# Designing a minibinder for a DUF6985 protein

The target was a DUF6985 domain-containing protein from Gammaproteobacteria.

Target sequence: MKEIVTSFGLIKLEEKNKEWATEPIKIKLLGNLECRFLFDDAYIFDINRTDYHSAISNFYTLNQSVLFSSSKYAFQYYKEITEQLDPNSDWYNENHVDIATEQDVWSHVQFSDVLYVSRNEEDATVYIVLGGSCDWEPEHGIQLVFKEGRFINRLSSIDFILTNEELGTVYESYT

Starting binder: MRRVYYDIRVLARPVRRNGILKFPVRFVEFDADTGRRIRVFERLVRYDPDDDDVADNIDDEEVRRQLLRVILDYLRRFR

Structure prediction before any mutation:
């Protein structure tokens, strides 16, 4: 059993099938949901592992106001999906939701309790990926990416892409 | 004692991390006796064409075969 140092104490790491994850941690951003941080498989070979631990420390300090500051991006995602729907289709009847205000968008999202921690090879920065389901796009869900665990860098459907441009490819996002 | 089954889906095009091709995958876990949804989670799954190197923390061999089938079906559709 291994431990890591964070701004909020020593946290146990668990290893299973060559994957490393933290013990459950209460996350203020998610209303004290207990979450595990799952490290990308490059973590054990990374000479700067403390960058991952710092990202977790930063993320731990975030509260729900950070989430609500991104409501406009999530609402734009909702609007773009909804605007493509045929109101006479079976898909519309099965998947359409009416969200009145930007702040209401989060009542239609169920966040995962596993957070993915990965270093972007291109910029050498560690990011935290928060995934979830959302009522307006049940097949592809919603993803928020936090640069260094500090602020929302990207909001999109779930694709595990960390930045809006990677290796010359521009990825669709709402931020 | 608790038996579960999964709905497994590829969510997006695969990404390359450290030279390794990985697939964004969603698992929906159901109680086999009641059909009730237990939890939903997402993973970035490593794929090796030899199929001996599908890395996940699910020990069930049948689930690993299901995951491989889902990945292979995705690749067939998007070649």
């Amino acid at each position: 059993m291994k431990e890591i140092v964070t701004s909020f104490g020593l946290i146990k790491l668990e290893e299973k099938n060559k994957e490393w994850a933290t013990e459950p941690i209460k996350i203020k951003l998610l209303g004290n949901l207990e979450c595990r941080f799952l490290f990308d498989d490059a973590y054990i070979f990374d000479i700067n592992r403390t960058d991952y631990h710092s990202a977790i420390s930063n993320f731990y300090t975030l509260n729900q106001s950070v989430l609500f500051s991104s409501s406009k991006y999530a609402f734009q995602y909702y609007k773009e999906i909804t605007e493509q729907l045929d109101p006479n289709s079976d898909w519309y009847n099965e998947n359409h939701v009416d969200i009145a205000t930007e702040q209401d968008v989060w009542s239609h999202v169920q966040f995962s309790d596993v957070l993915y921690v990965s270093r972007n090879e291109e910029d050498a920065t560690v990011y935290i990926v928060l995934g979830g389901s959302c009522d307006w796009e049940p097949e592809h869900g919603i993803q928020l990416v936090f640069k260094e665990g500090r602020f929302i860098n990207r909001l999109s459907s779930i694709d595990f892409i960390l930045t809006n441009e990677e290796l010359g490819t521009v990825y669709e996002s709402y931020t | 004692m608790r038996r579960v089954y999964y709905d497994i889906r590829v969510l997006a095009r695969p990404v390359r991390r450290n030279g390794i091709l990985k697939f964004p995958v969603r698992f929906v876990e159901f109680d086999a006796d009641t059909g009730r949804r237990i939890r939903v989670f997402e993973r970035l799954v490593r794929y090796d064409p030899d199929d001996d190197d599908v890395a996940d923390n699910i020990d069930d061999e049948e689930v690993r075969r299901q995951l491989l089938r889902v990945i292979l079906d995705y690749l067939r559709r998007f070649r």

All structures and binding effects here are a prediction model's presumably sensible guesses; none was measured.

## The binder's loops and sheet face

The first step, D56L, left computed binding essentially unchanged. This binder loop residue hydrogen-bonded to target N17 through its backbone both before and after, which probably made the side chain unimportant. The starting design remained the incumbent.

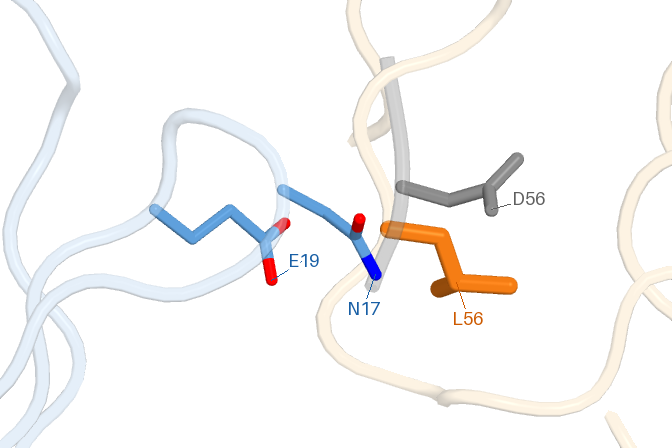
D56L beside target N17 and E19, with the old side chain gray, the new one orange and target residues blue. Each close-up shows one of several predicted models, with close polar atoms joined by dashes; the description keeps to bonds found in a majority of the models.

R26Y was predicted to weaken binding greatly and was discarded. On binder strand 3, R26 had hydrogen-bonded to the backbone of target G132 and P138 and rested against S133. The variant could not be placed reliably, perhaps because tyrosine lacks arginine's flexible reach and multiple hydrogen-bond donors.

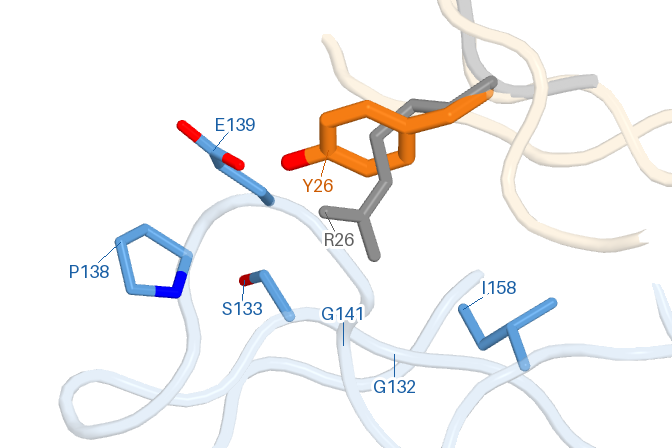
R26Y overlaid on the incumbent's pose, near target G132, S133 and P138.

With L11F+K22Q+E42D, computed binding fell sharply, and the incumbent stayed. Binder L11, in a loop, had touched target I158; K22 on strand 3 had formed salt bridges with target D40 and D41; and E42 on strand 4 had lain against target I158 and F160. No dependable complex emerged, and the effects of added bulk, lost charge and shorter reach could not be separated.

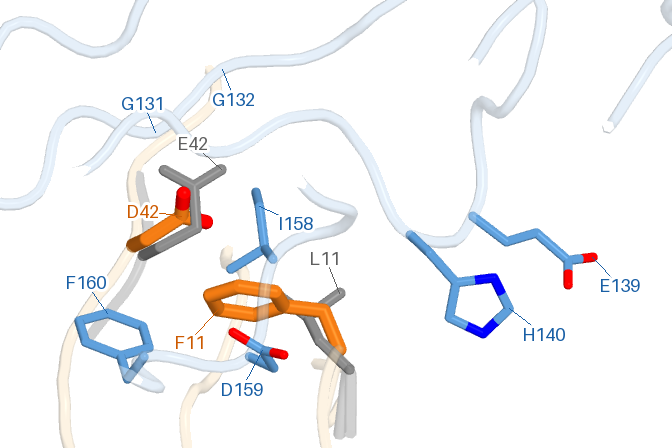
E42D and L11F superimposed on the incumbent's pose, around target I158 and F160.

N18R+R46H+R64I was far inferior by the score and was also dropped. The backbone of binder loop residue N18 had bonded to target E121, and R46 on strand 4 had paired with target D41, while helical R64 had no stable partner. Losing the salt bridge may have mattered, but the variant's placement was too uncertain to tell.

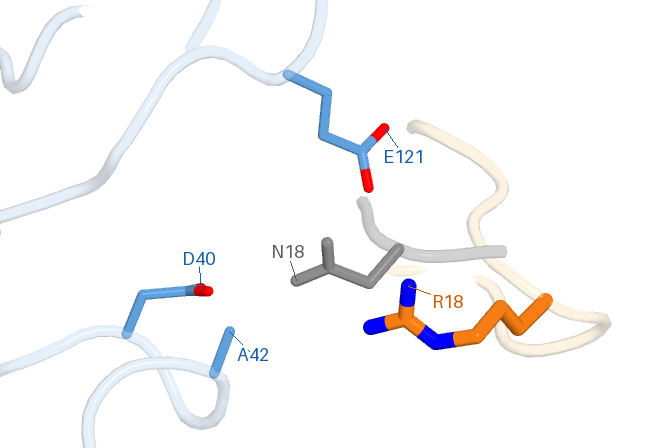
N18R laid over the incumbent's pose, near target D40, A42 and E121.

## Strand 4 and its surroundings

The modelled interface deteriorated with R17K+E42W+R43H+I58N, which was rejected. On binder strand 2, K17 exchanged arginine's links to target E166 and the F160 backbone for links to D40 and S118. W42 lay against target G132, S133 and I158, H43 gave up the salt bridge to target E19, and loop residue N58 had no lasting contact. The binder also shifted, losing contacts with target D159, E121 and the G132 backbone, so no single mutation could be blamed.

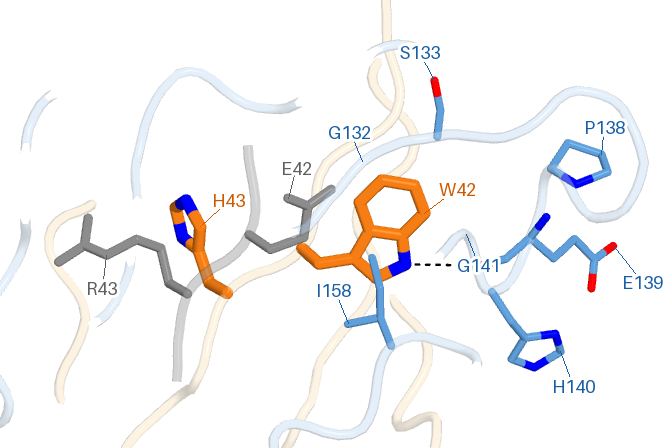
E42W and R43H, with target G132, S133, H140 and I158.

E42F alone was predicted to strengthen binding and became the incumbent. Where glutamate had met target I158 and F160, the ring settled against G132, S133 and I158, a patch that probably suits a nonpolar group better than a charge. Binder L44 and N57 gained backbone hydrogen bonds to target Y116 and E19, respectively, although R26 lost its bond to target G132 and R43 its salt bridge to target E19.

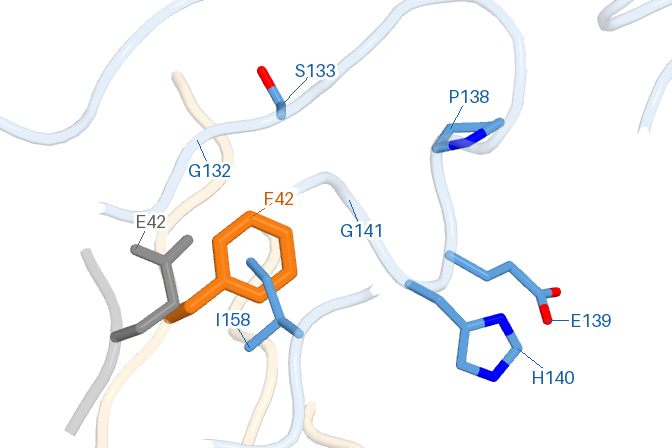
E42F among target G132, S133 and I158.

Computed binding rose with L11V+K22Y+D56S, and all three mutations were carried forward. V11 only grazed target I158, Y22 traded the salt bridges to target D40 and D41 for light contact, and S56 stayed marginal near target N17 and E19. These local changes did not explain the gain. It may have arisen elsewhere, as binder R17 bonded to target S118, and binder D51 and A55 engaged target K18.

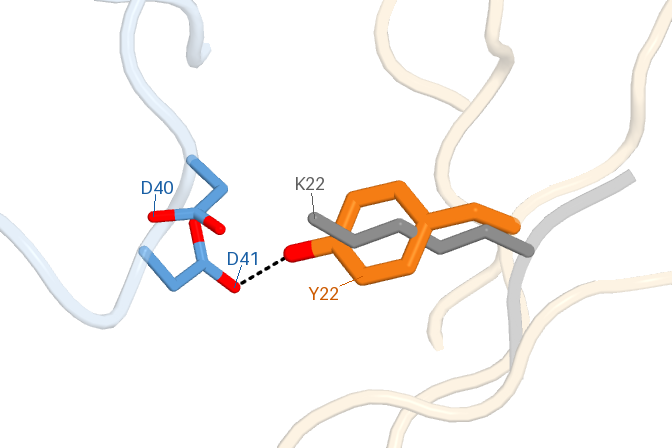
K22Y next to target D40 and D41.

L44I+D59S made the modelled interface much worse and was set aside. Binder L44 had combined its backbone bond to target Y116 with packing against Y116 and F160, while loop residue D59 had touched target K16. The variant had no trustworthy placement. Isoleucine branches closer to the backbone than leucine and may have fitted the aromatic pair poorly, though D59S could also have contributed.

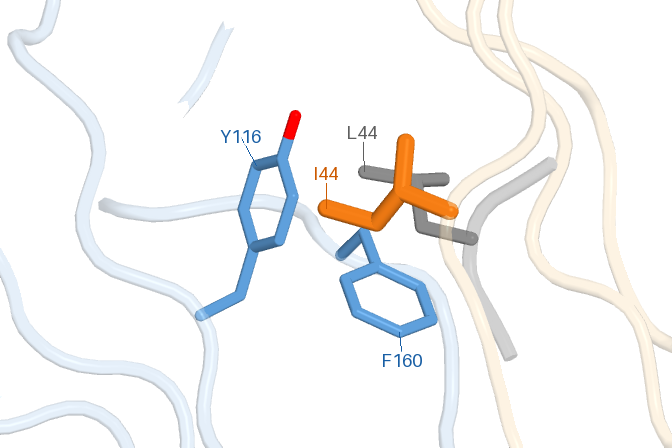
L44I beside target Y116 and F160.

The reversion F42E sent computed binding steeply down, so phenylalanine stayed. In the incumbent, the ring had touched target G132, S133, E139, H140, G141 and I158. Glutamate reached only I158 and F160, and binder V40 and R46 lost their packing against target S133 and D41. Like the forward mutation, this suggested that a carboxylate suited the site poorly.

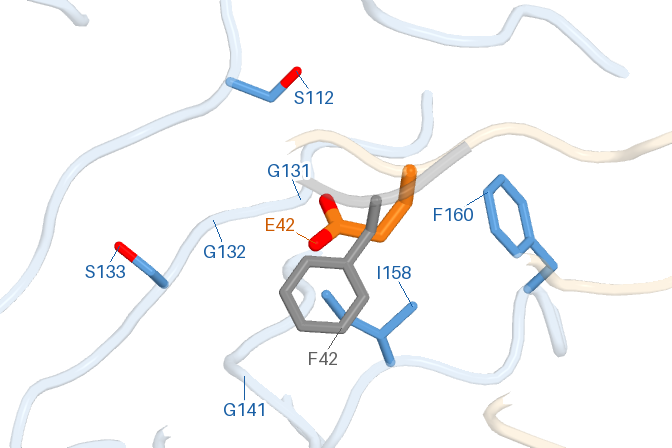
F42E with target G132, S133, I158 and F160.

R43K+L44V was predicted to weaken binding severely and was not kept. Binder R43 had leaned on target V114, next to the hold of L44 on target Y116 and F160, and the variant yielded no reliable complex. A β-branched residue at position 44 had again accompanied a large loss, hinting at a preference for leucine's shape without isolating it.

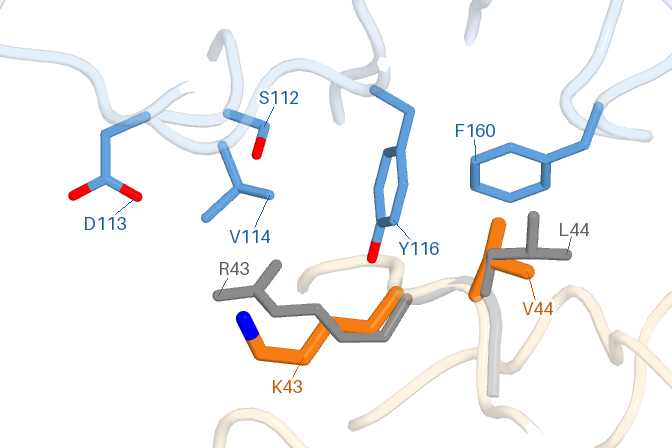
L44V and R43K overlaid on the incumbent's pose, by target V114, Y116 and F160.

R43E+N57G was about level by the score, leaving the incumbent in place. E43 lost arginine's packing on target V114 and merely brushed Y116 and F160, while G57 lost the backbone bond to target E19. Binder D51 and A55 also let go of target K18. These contacts appeared dispensable, and the tolerance at position 43 cast more suspicion on L44V in the previous step.

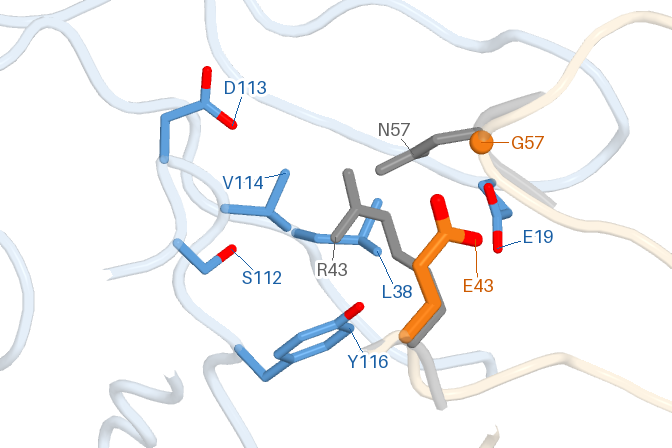
R43E and N57G near target E19, V114 and Y116.

## Contacts across the sheet

The modelled interface deteriorated badly with R9W+F42M+D51T, and the set was rejected. Binder R9 on strand 1 had only skimmed target E139, whereas F42 had packed broadly and D51 had paired with target K18. No credible placement was found. Because that salt bridge had just proved expendable, removing the ring or adding bulky tryptophan seemed likelier causes.

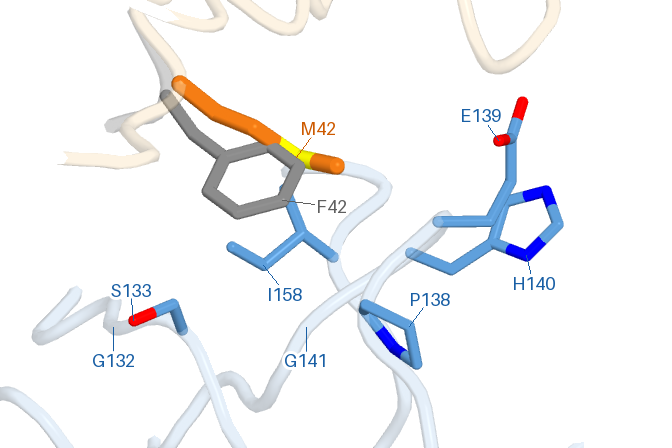
F42M superimposed on the incumbent's pose, among target G132, S133, H140 and I158.

R17H+P24N+A55L was greatly inferior by the score and was dropped. Binder R17 had linked target D40, S118 and the F160 backbone; P24 on strand 3 had rested on target D159 and F160; and A55 on strand 5 had met target K18 and E19. Shorter, mostly neutral histidine probably could not maintain arginine's network, but with the complex unresolved, any of the mutations could have been responsible.

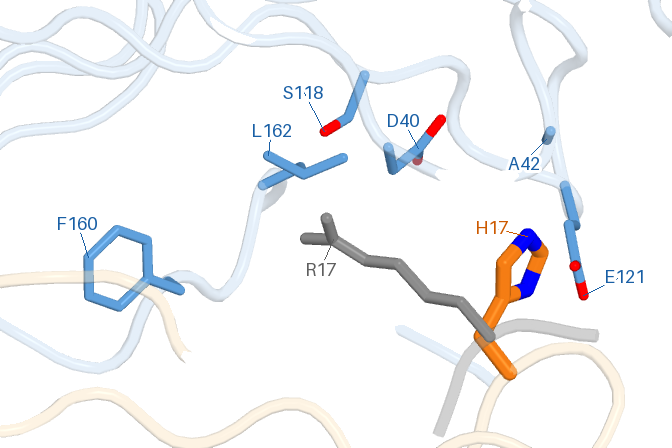
R17H laid over the incumbent's pose, near target D40, S118 and F160.

## The target strands around S112 and S133

D33R+V40I raised computed binding and became the incumbent. Binder loop position 33 had no persistent contact before or after, while I40 on strand 4 touched target S133 as valine had. Binder N18 gained a hydrogen bond to target E121, and contacts with target K18 and E19 were lost. Extra nonpolar surface or a more favorable charge near this acidic target might have helped; the contacts did not settle it.

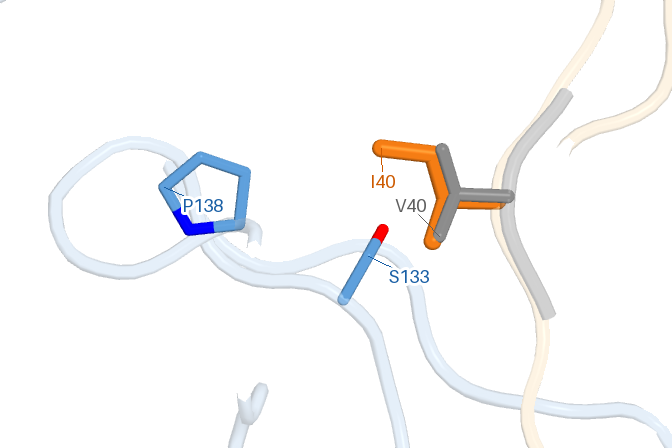
V40I beside target S133 and P138.

The modelled interface improved with F42V+D53E+N57G+F78H, which was adopted. The binder shifted, and V42 replaced the ring's broad contacts with packing on target S112, I158 and F160 and a backbone bond to S112. G57 lost asparagine's packing on target L38, while positions 53 on strand 5 and 78 in the helix still had no regular partners. Binder V11, R37 and R39 gained contacts with target I158, Q110 and D113, respectively, as A12 and N18 released target D159 and E121. Valine's strand preference may have helped this arrangement, but its contribution was not isolated.

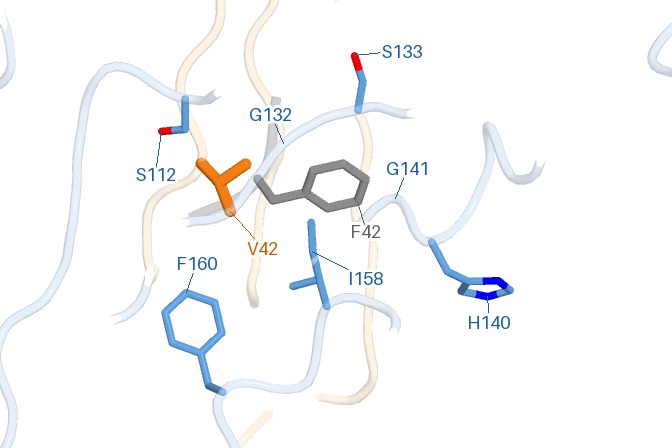
F42V with target S112, I158 and F160.

I40Y was predicted to weaken binding, so isoleucine was retained. Both residues made a backbone-to-backbone bond with target D113 and touched Q110, G132 and S133, but tyrosine contacted S112 in place of F111. Binder R37 gained a bond to target S133, while R39 and V42 lost packing on target D113 and S112. The larger ring may have crowded its strand neighbors out of position.

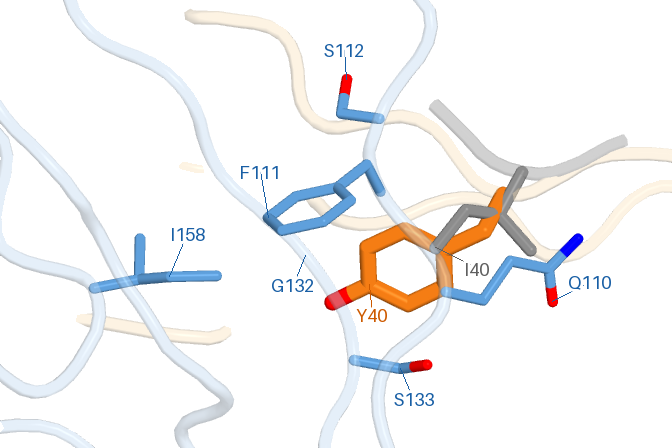
I40Y among target Q110, F111, S112 and S133.

## The interface as a whole

The best design came from the F42V+D53E+N57G+F78H step. It carried L11V+K22Y+D33R+V40I+E42V+D53E+D56S+N57G+F78H relative to the start, was far superior to it by the score, and had a confidently predicted interface.

Final binder: MRRVYYDIRVVARPVRRNGILYFPVRFVEFDARTGRRIRIFVRLVRYDPDDDEVASGIDDEEVRRQLLRVILDYLRRHR

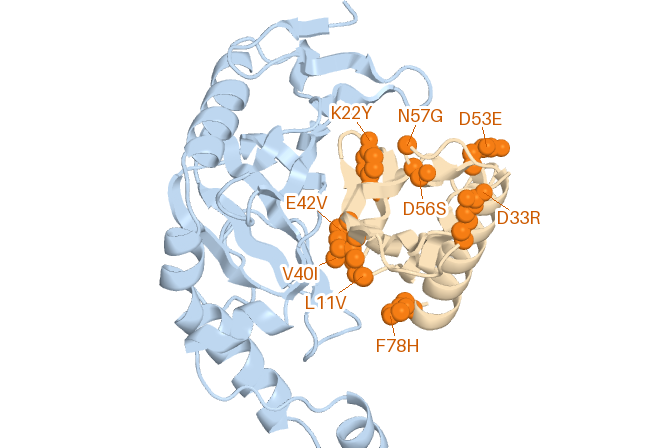
The final complex, with the target pale blue, the binder pale orange and side chains that differ from the start as orange spheres.

The predictions favored an interface carried by binder strand 4, with backbone hydrogen bonds from positions 40, 42 and 44 to target D113, S112 and Y116. Position 40 preferred isoleucine to tyrosine. Position 42 preferred a nonpolar side chain near target I158, either phenylalanine or, in the shifted arrangement, valine, although sets containing tryptophan or methionine there fared worse. Position 44 did best as leucine against target Y116 and F160.

Around that strand, the favored designs kept binder R17 and P24 against target F160 and retained R26, while positions 43, 56 and 57 tolerated change. The predictions argued against an acid at 42, tyrosine at 26 or 40 and, less conclusively, β-branching at 44.